User: The target is ferric uptake regulation protein: MNDSFERFVNLLKRRGLKHTSQRREILRQFLEMGGHVSAEELYSRMRQTNPGIGFSTVYRTLNLLADCGLARRVHFEDGRTRFDANTGAHHDHLVCERCGKTIEFSVPEVERLQEAVAASHGFEVRHHRLELYGLCADCRRALSSSSEADA

The starting minibinder is: SKKERMEALNRRAEELSRQADRAERMVNANEGKDGELQRILERIKRILLEMLDEVGAALKALAAQ

All structures and binding effects here are computed predictions, not measurements.

Binder A20 rests against target R60. Does A20W raise, lower or preserve binding?

Reply: It lowers predicted binding sharply. No reliable bound arrangement emerges, which suggests that tryptophan is too large for the space beside R60.

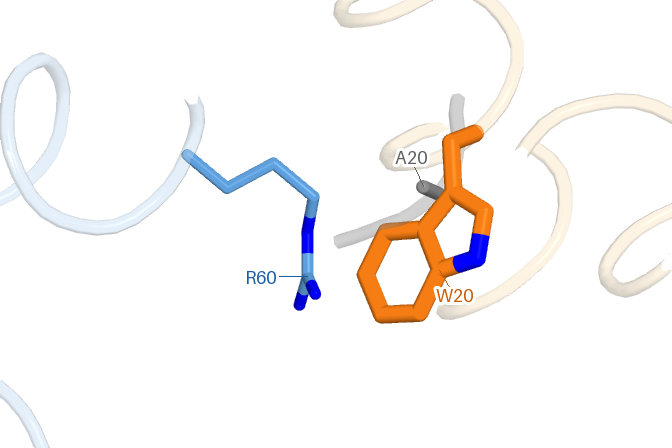
A20W beside target R60, with the old side chain gray, the new one orange and the target blue. Here and below, any dashes link polar atoms that lie close in one sampled model; only those that persist from model to model count as bonds in the text.

User: Binder S17 touches target Y59 and hydrogen-bonds to N63. Relative to the baseline, would S17Y raise or lower binding?

Reply: Lower it, the predictions say. The tyrosine lies against target Y59, R60 and N63 and hydrogen-bonds to D67. However, binder A20 loses its contact with R60 and D21 its salt bridge there, so the ring may disturb its neighbours.

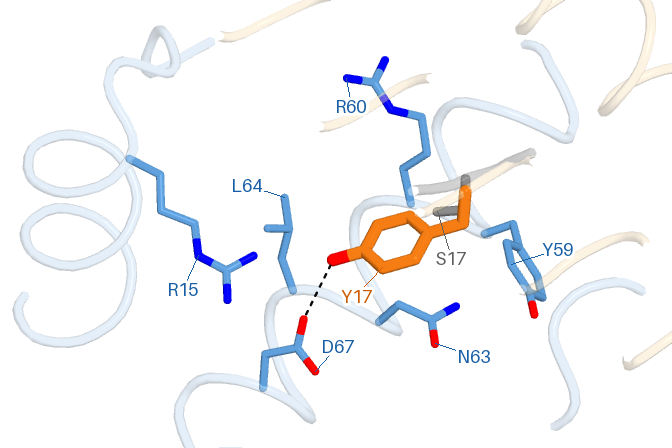
S17Y among target Y59, R60, N63 and D67.

User: Binder L52 nestles among target F55, S56, Y59 and R60. Would skipping L52I mean missing a better binder?

Reply: No, predicted binding declines. Isoleucine keeps three of those contacts but loses Y59, perhaps because branching nearer the backbone suits this spot less well.

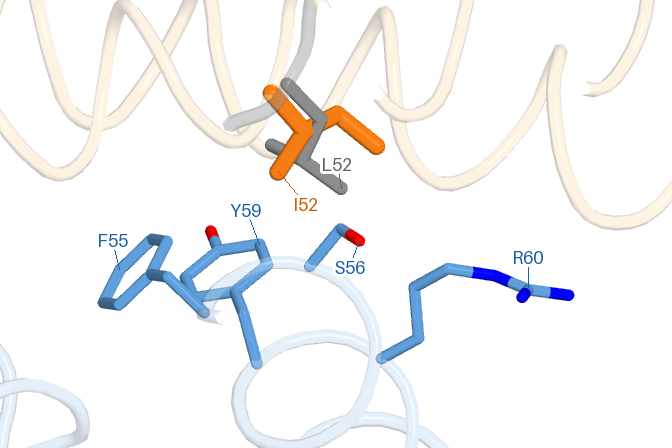
L52I with target F55, S56, Y59 and R60.

User: Binder K3 touches target D78 and salt-bridges E77, while A13 and A20 touch target Y59 and R60. How does K3D+A13G+A20L affect recognition?

Reply: Predicted recognition suffers badly, and the mutant cannot be placed reliably. Charge repulsion, a helix loosened by glycine and crowding by leucine could each contribute.

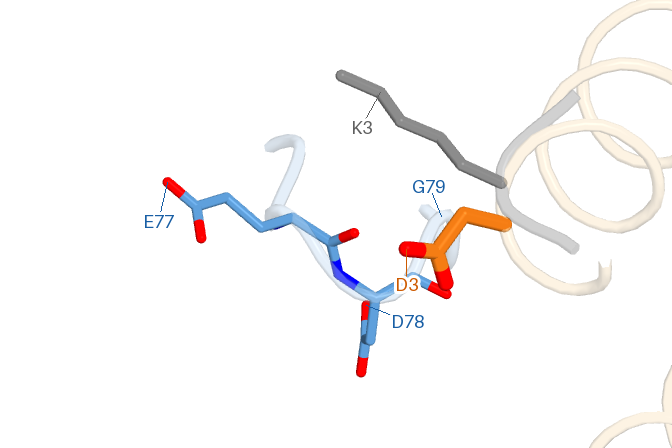
K3D near target E77, D78 and G79.

User: Binder K60 sits near target R47, another positive charge. Is K60M an improvement?

Reply: Yes, a predicted improvement, and it becomes the baseline. Methionine settles against target E40 and Y43, probably replacing repulsion with useful packing.

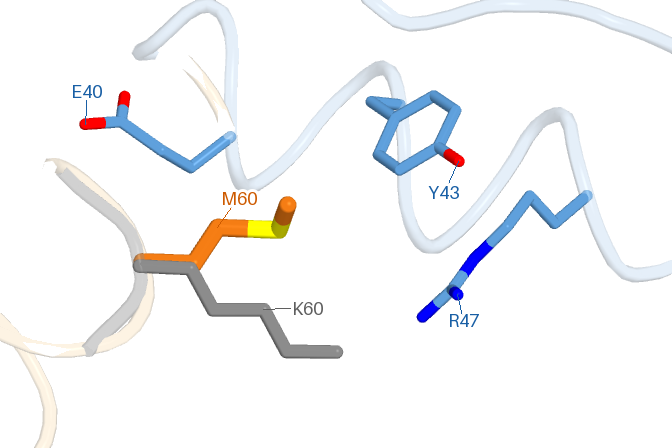
K60M with target E40, Y43 and R47.

User: Binder E7 touches target G79, R25 touches target R15 and L17, and D53 hydrogen-bonds to target F55 and S56. Verdict on E7Q+R25Q+D53Y?

Reply: Strongly detrimental, as modelled. Q7 keeps G79 and Q25 touches target R15 and G16, while Y53 has only a backbone hydrogen bond to S56. Losing the aspartate's network is a plausible cause, though it is not tested alone.

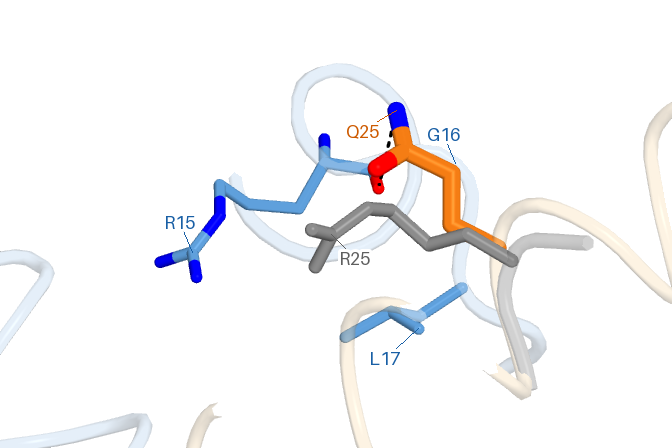
R25Q beside target R15, G16 and L17.

User: Binder E14 salt-bridges target R73, E24 pairs with target R23 and R60, and E31 with target K18. Does E14Y+E24K+E31D raise, lower or preserve binding?

Reply: It greatly lowers predicted binding. Y14 lies against R73, K24 only grazes target L17 and R60, and D31 has no lasting contact. The lost salt bridges probably matter, but their shares cannot be separated.

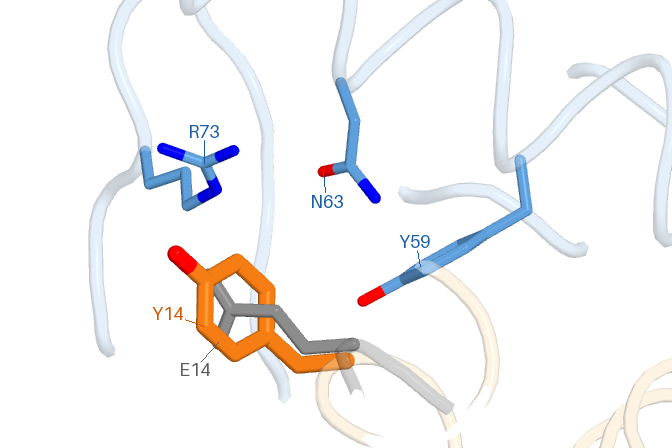
E14Y with target Y59, N63 and R73.

User: Binder N10 hydrogen-bonds to the target's G79 backbone, A20 touches target R60, and M60 touches target E40 and Y43. Which way would N10T+A20Q+M60F move binding?

Reply: Far down, by prediction. T10 and F60 make only glancing contacts, and although Q20 still meets R60, binder L49 loses target S56 and R60. The damage may come from several sites.

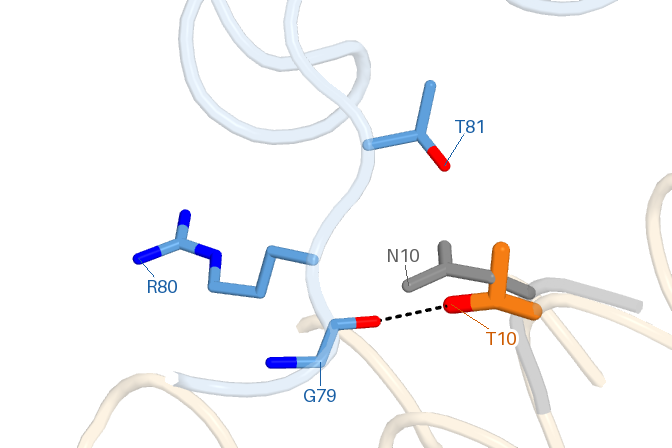
N10T near target G79, R80 and T81.

User: Binder K45 and I47 make no lasting target contact, and L59 touches target E40. I'm tempted to drop K45E+I47T+L59M. Would I miss a better binder?

Reply: Yes, keep it: predicted binding improves, making this the baseline. E45 and T47 have no stable partner, and M59 only brushes target E40 and F55. Binder A20 and E24 gain hydrogen bonds involving backbone, to target R60 and K18 respectively, but the substituted residues' own contacts don't explain the gain.

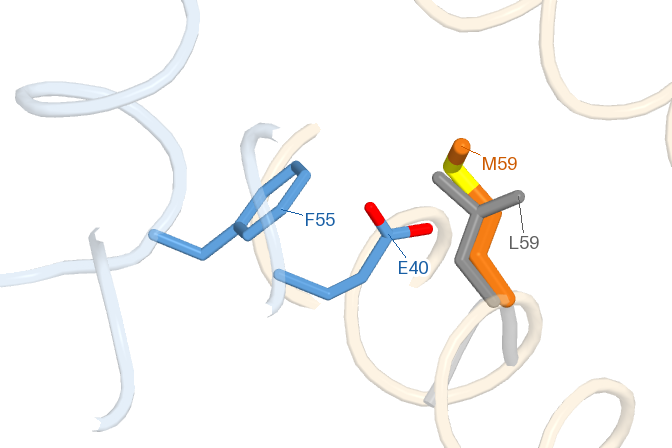
L59M beside target E40 and F55.

User: Binder A20 now both touches and hydrogen-bonds to target R60. What does A20I do to recognition?

Reply: Modelled recognition suffers. Isoleucine still touches R60, but binder L49 loses that contact and S17 loses its bond to target N63. The extra bulk may push the surfaces apart.

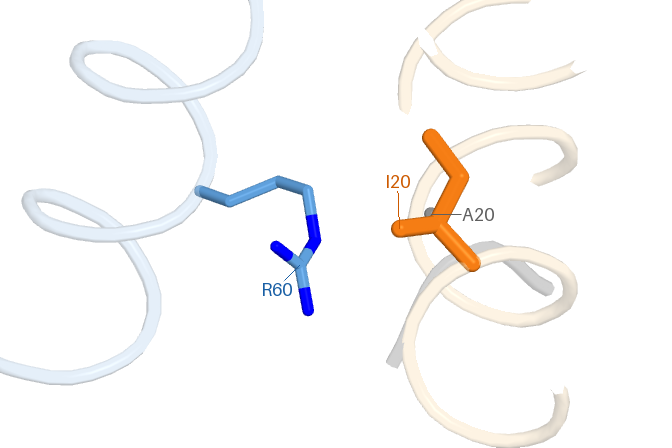
A20I next to target R60.

User: Binder S17 still contacts target Y59 and N63. Does S17N improve binding?

Reply: No, predicted binding is about the same, so the baseline keeps serine. Asparagine retains Y59 and hydrogen-bonds to target R60 instead of N63, while binder A20 loses its hold on R60. The gains and losses seem to cancel.

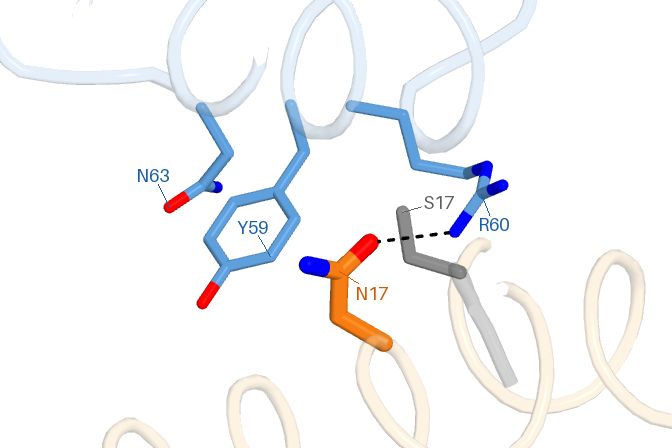
S17N with target Y59, R60 and N63.

User: Binder A13 lies against target Y59. Verdict on A13R?

Reply: Highly detrimental in the prediction. Arginine keeps Y59 and salt-bridges target E40, but binder N10 and D53 lose their bonds to the backbone of target G79 and F55. Accommodating the long side chain apparently costs more than the new pairing returns.

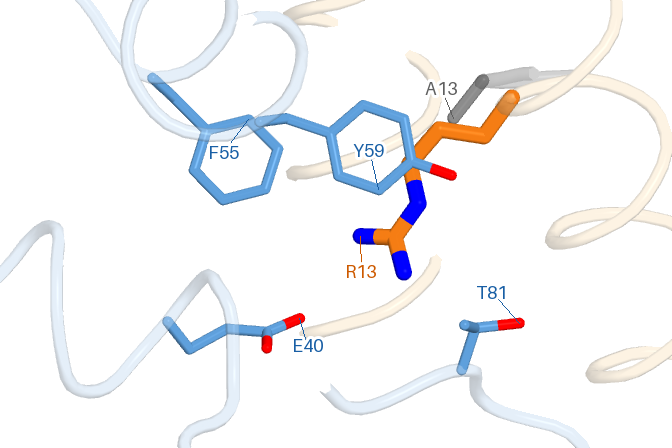
A13R among target E40, F55, Y59 and T81.

User: Binder G56 just grazes target F55. Does G56V raise, lower or preserve binding?

Reply: It lowers computed binding steeply. Valine makes fuller contact with F55, but binder D53 loses its bond to that residue's backbone and L49 leaves target S56. Glycine probably permits a closer approach.

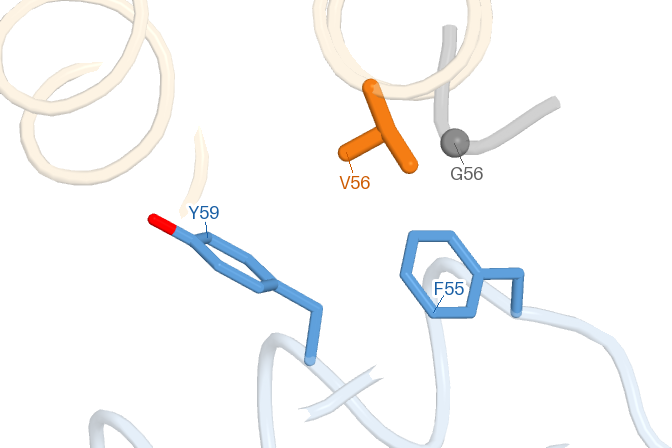
G56V near target F55 and Y59.

User: Binder A13 touches target Y59, E24 engages target L17, K18, R23 and R60, and M60 touches target E40 and Y43. Would A13L+E24D+M60F bind more or less strongly than the baseline?

Reply: Much less strongly, by prediction. L13 meets target F55 and Y59, and F60 keeps Y43, but D24 loses both salt bridges and the hydrogen bond. Aspartate may be too short despite its matching charge, though the other substitutions could also hurt.

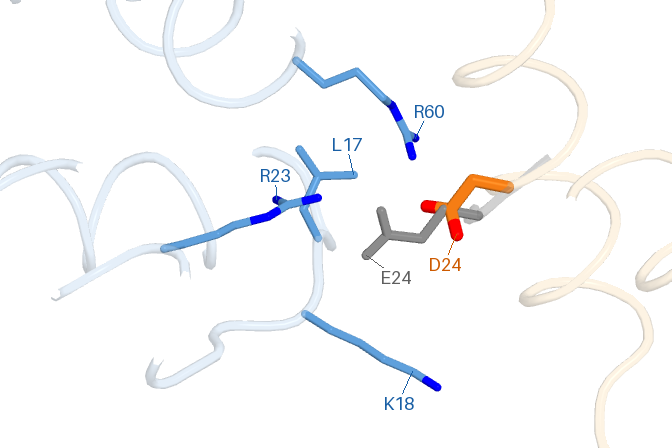
E24D with target L17, K18, R23 and R60.

User: Binder L49 leans on target S56 and R60. Would dropping L49N mean missing an improvement?

Reply: Yes, it is predicted to bind better and becomes the baseline. Asparagine keeps S56 and hydrogen-bonds to R60, which also gains a salt bridge from binder E45, introduced earlier. Polar partners appear to suit this arginine better than leucine does.

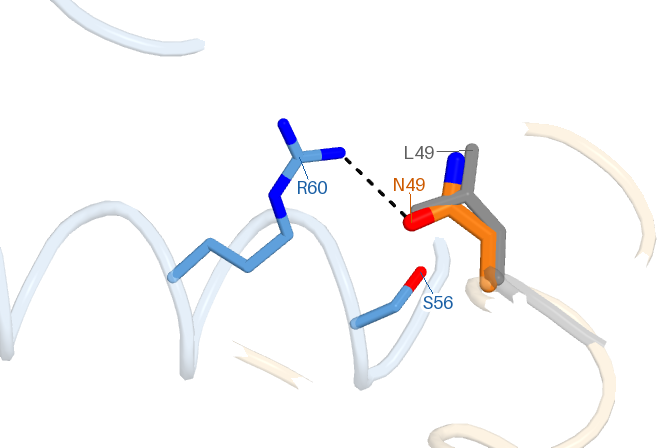
L49N beside target S56 and R60.

User: Binder S17, A20 and L52 together cover target F55, S56, Y59, R60 and N63. How does S17W+A20W+L52R affect recognition?

Reply: Predicted recognition suffers severely, with no dependable bound structure. Two large rings probably crowd the interface, consistent with A20W alone, and the new arginine may repel target R60.

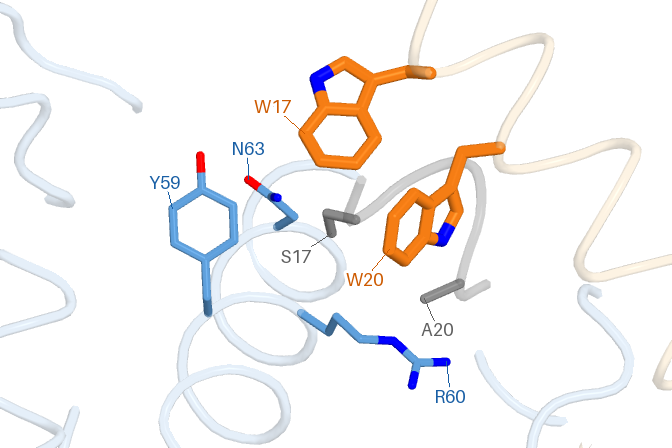
S17W and A20W laid onto the earlier design's pose, with target Y59, R60 and N63.

User: Binder E14 brushes target Y59, D21 salt-bridges target R60, and R25 touches target R15 and L17. Is E14T+D21K+R25F an improvement?

Reply: No, a predicted regression. T14 hydrogen-bonds to Y59, K21 touches L17 and pairs with target D67, and F25 meets target R15 and G16. These contacts may not repay the lost R60 salt bridge, although no substitution is isolated.

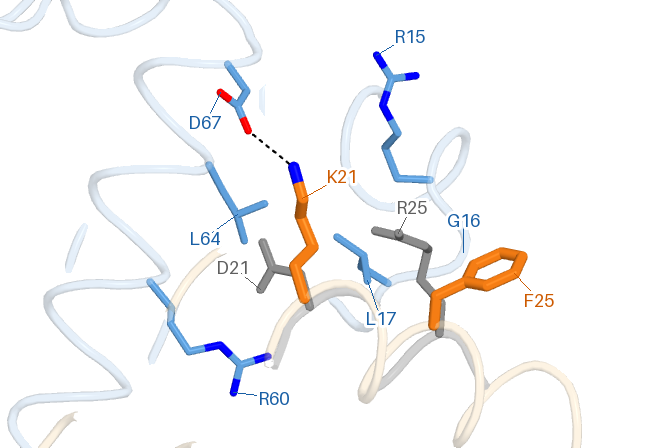
D21K and R25F with target R15, G16, L17, R60 and D67.

User: Which design is best overall?

Reply: The one carrying K45E+I47T+L49N+L59M+K60M, which has a confidently modelled interface and is predicted to bind far better than the start: SKKERMEALNRRAEELSRQADRAERMVNANEGKDGELQRILERIERTLNEMLDEVGAAMMALAAQ

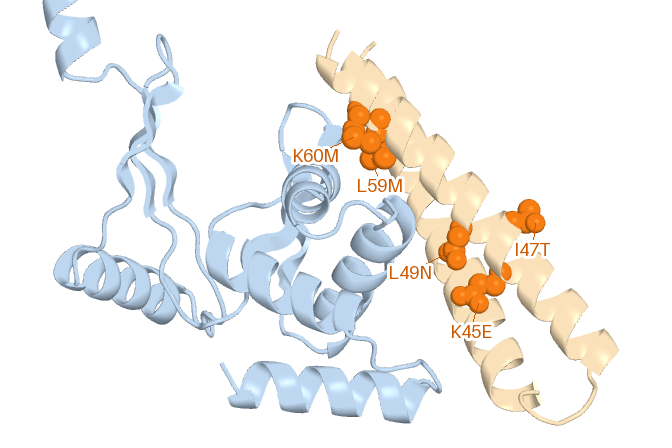
The final complex, with the target pale blue, the binder pale orange and side chains that differ from the start as orange spheres.

User: What does this target want from a binder?

Reply: The predictions favor acidic and polar partners for its basic residues. Binder D21, E24, E45 and N49 surround target R60, while E24 also reaches target R23 and E31 pairs with target K18. Binder N10, N28 and D53 supply hydrogen bonds to the target's backbone.

For packing, they favor leucine at binder position 52, against target F55 and Y59, and methionine over lysine at 60, near target Y43 and R47. Where the surfaces come close, small binder residues fare best: alanine at 13 and 20, serine or asparagine at 17, and glycine at 56. They disfavor bulk at those positions even when it adds a contact. Shortening or reversing the acids facing R60, or replacing binder D53, also looks unfavorable, though that evidence comes only from combined substitutions.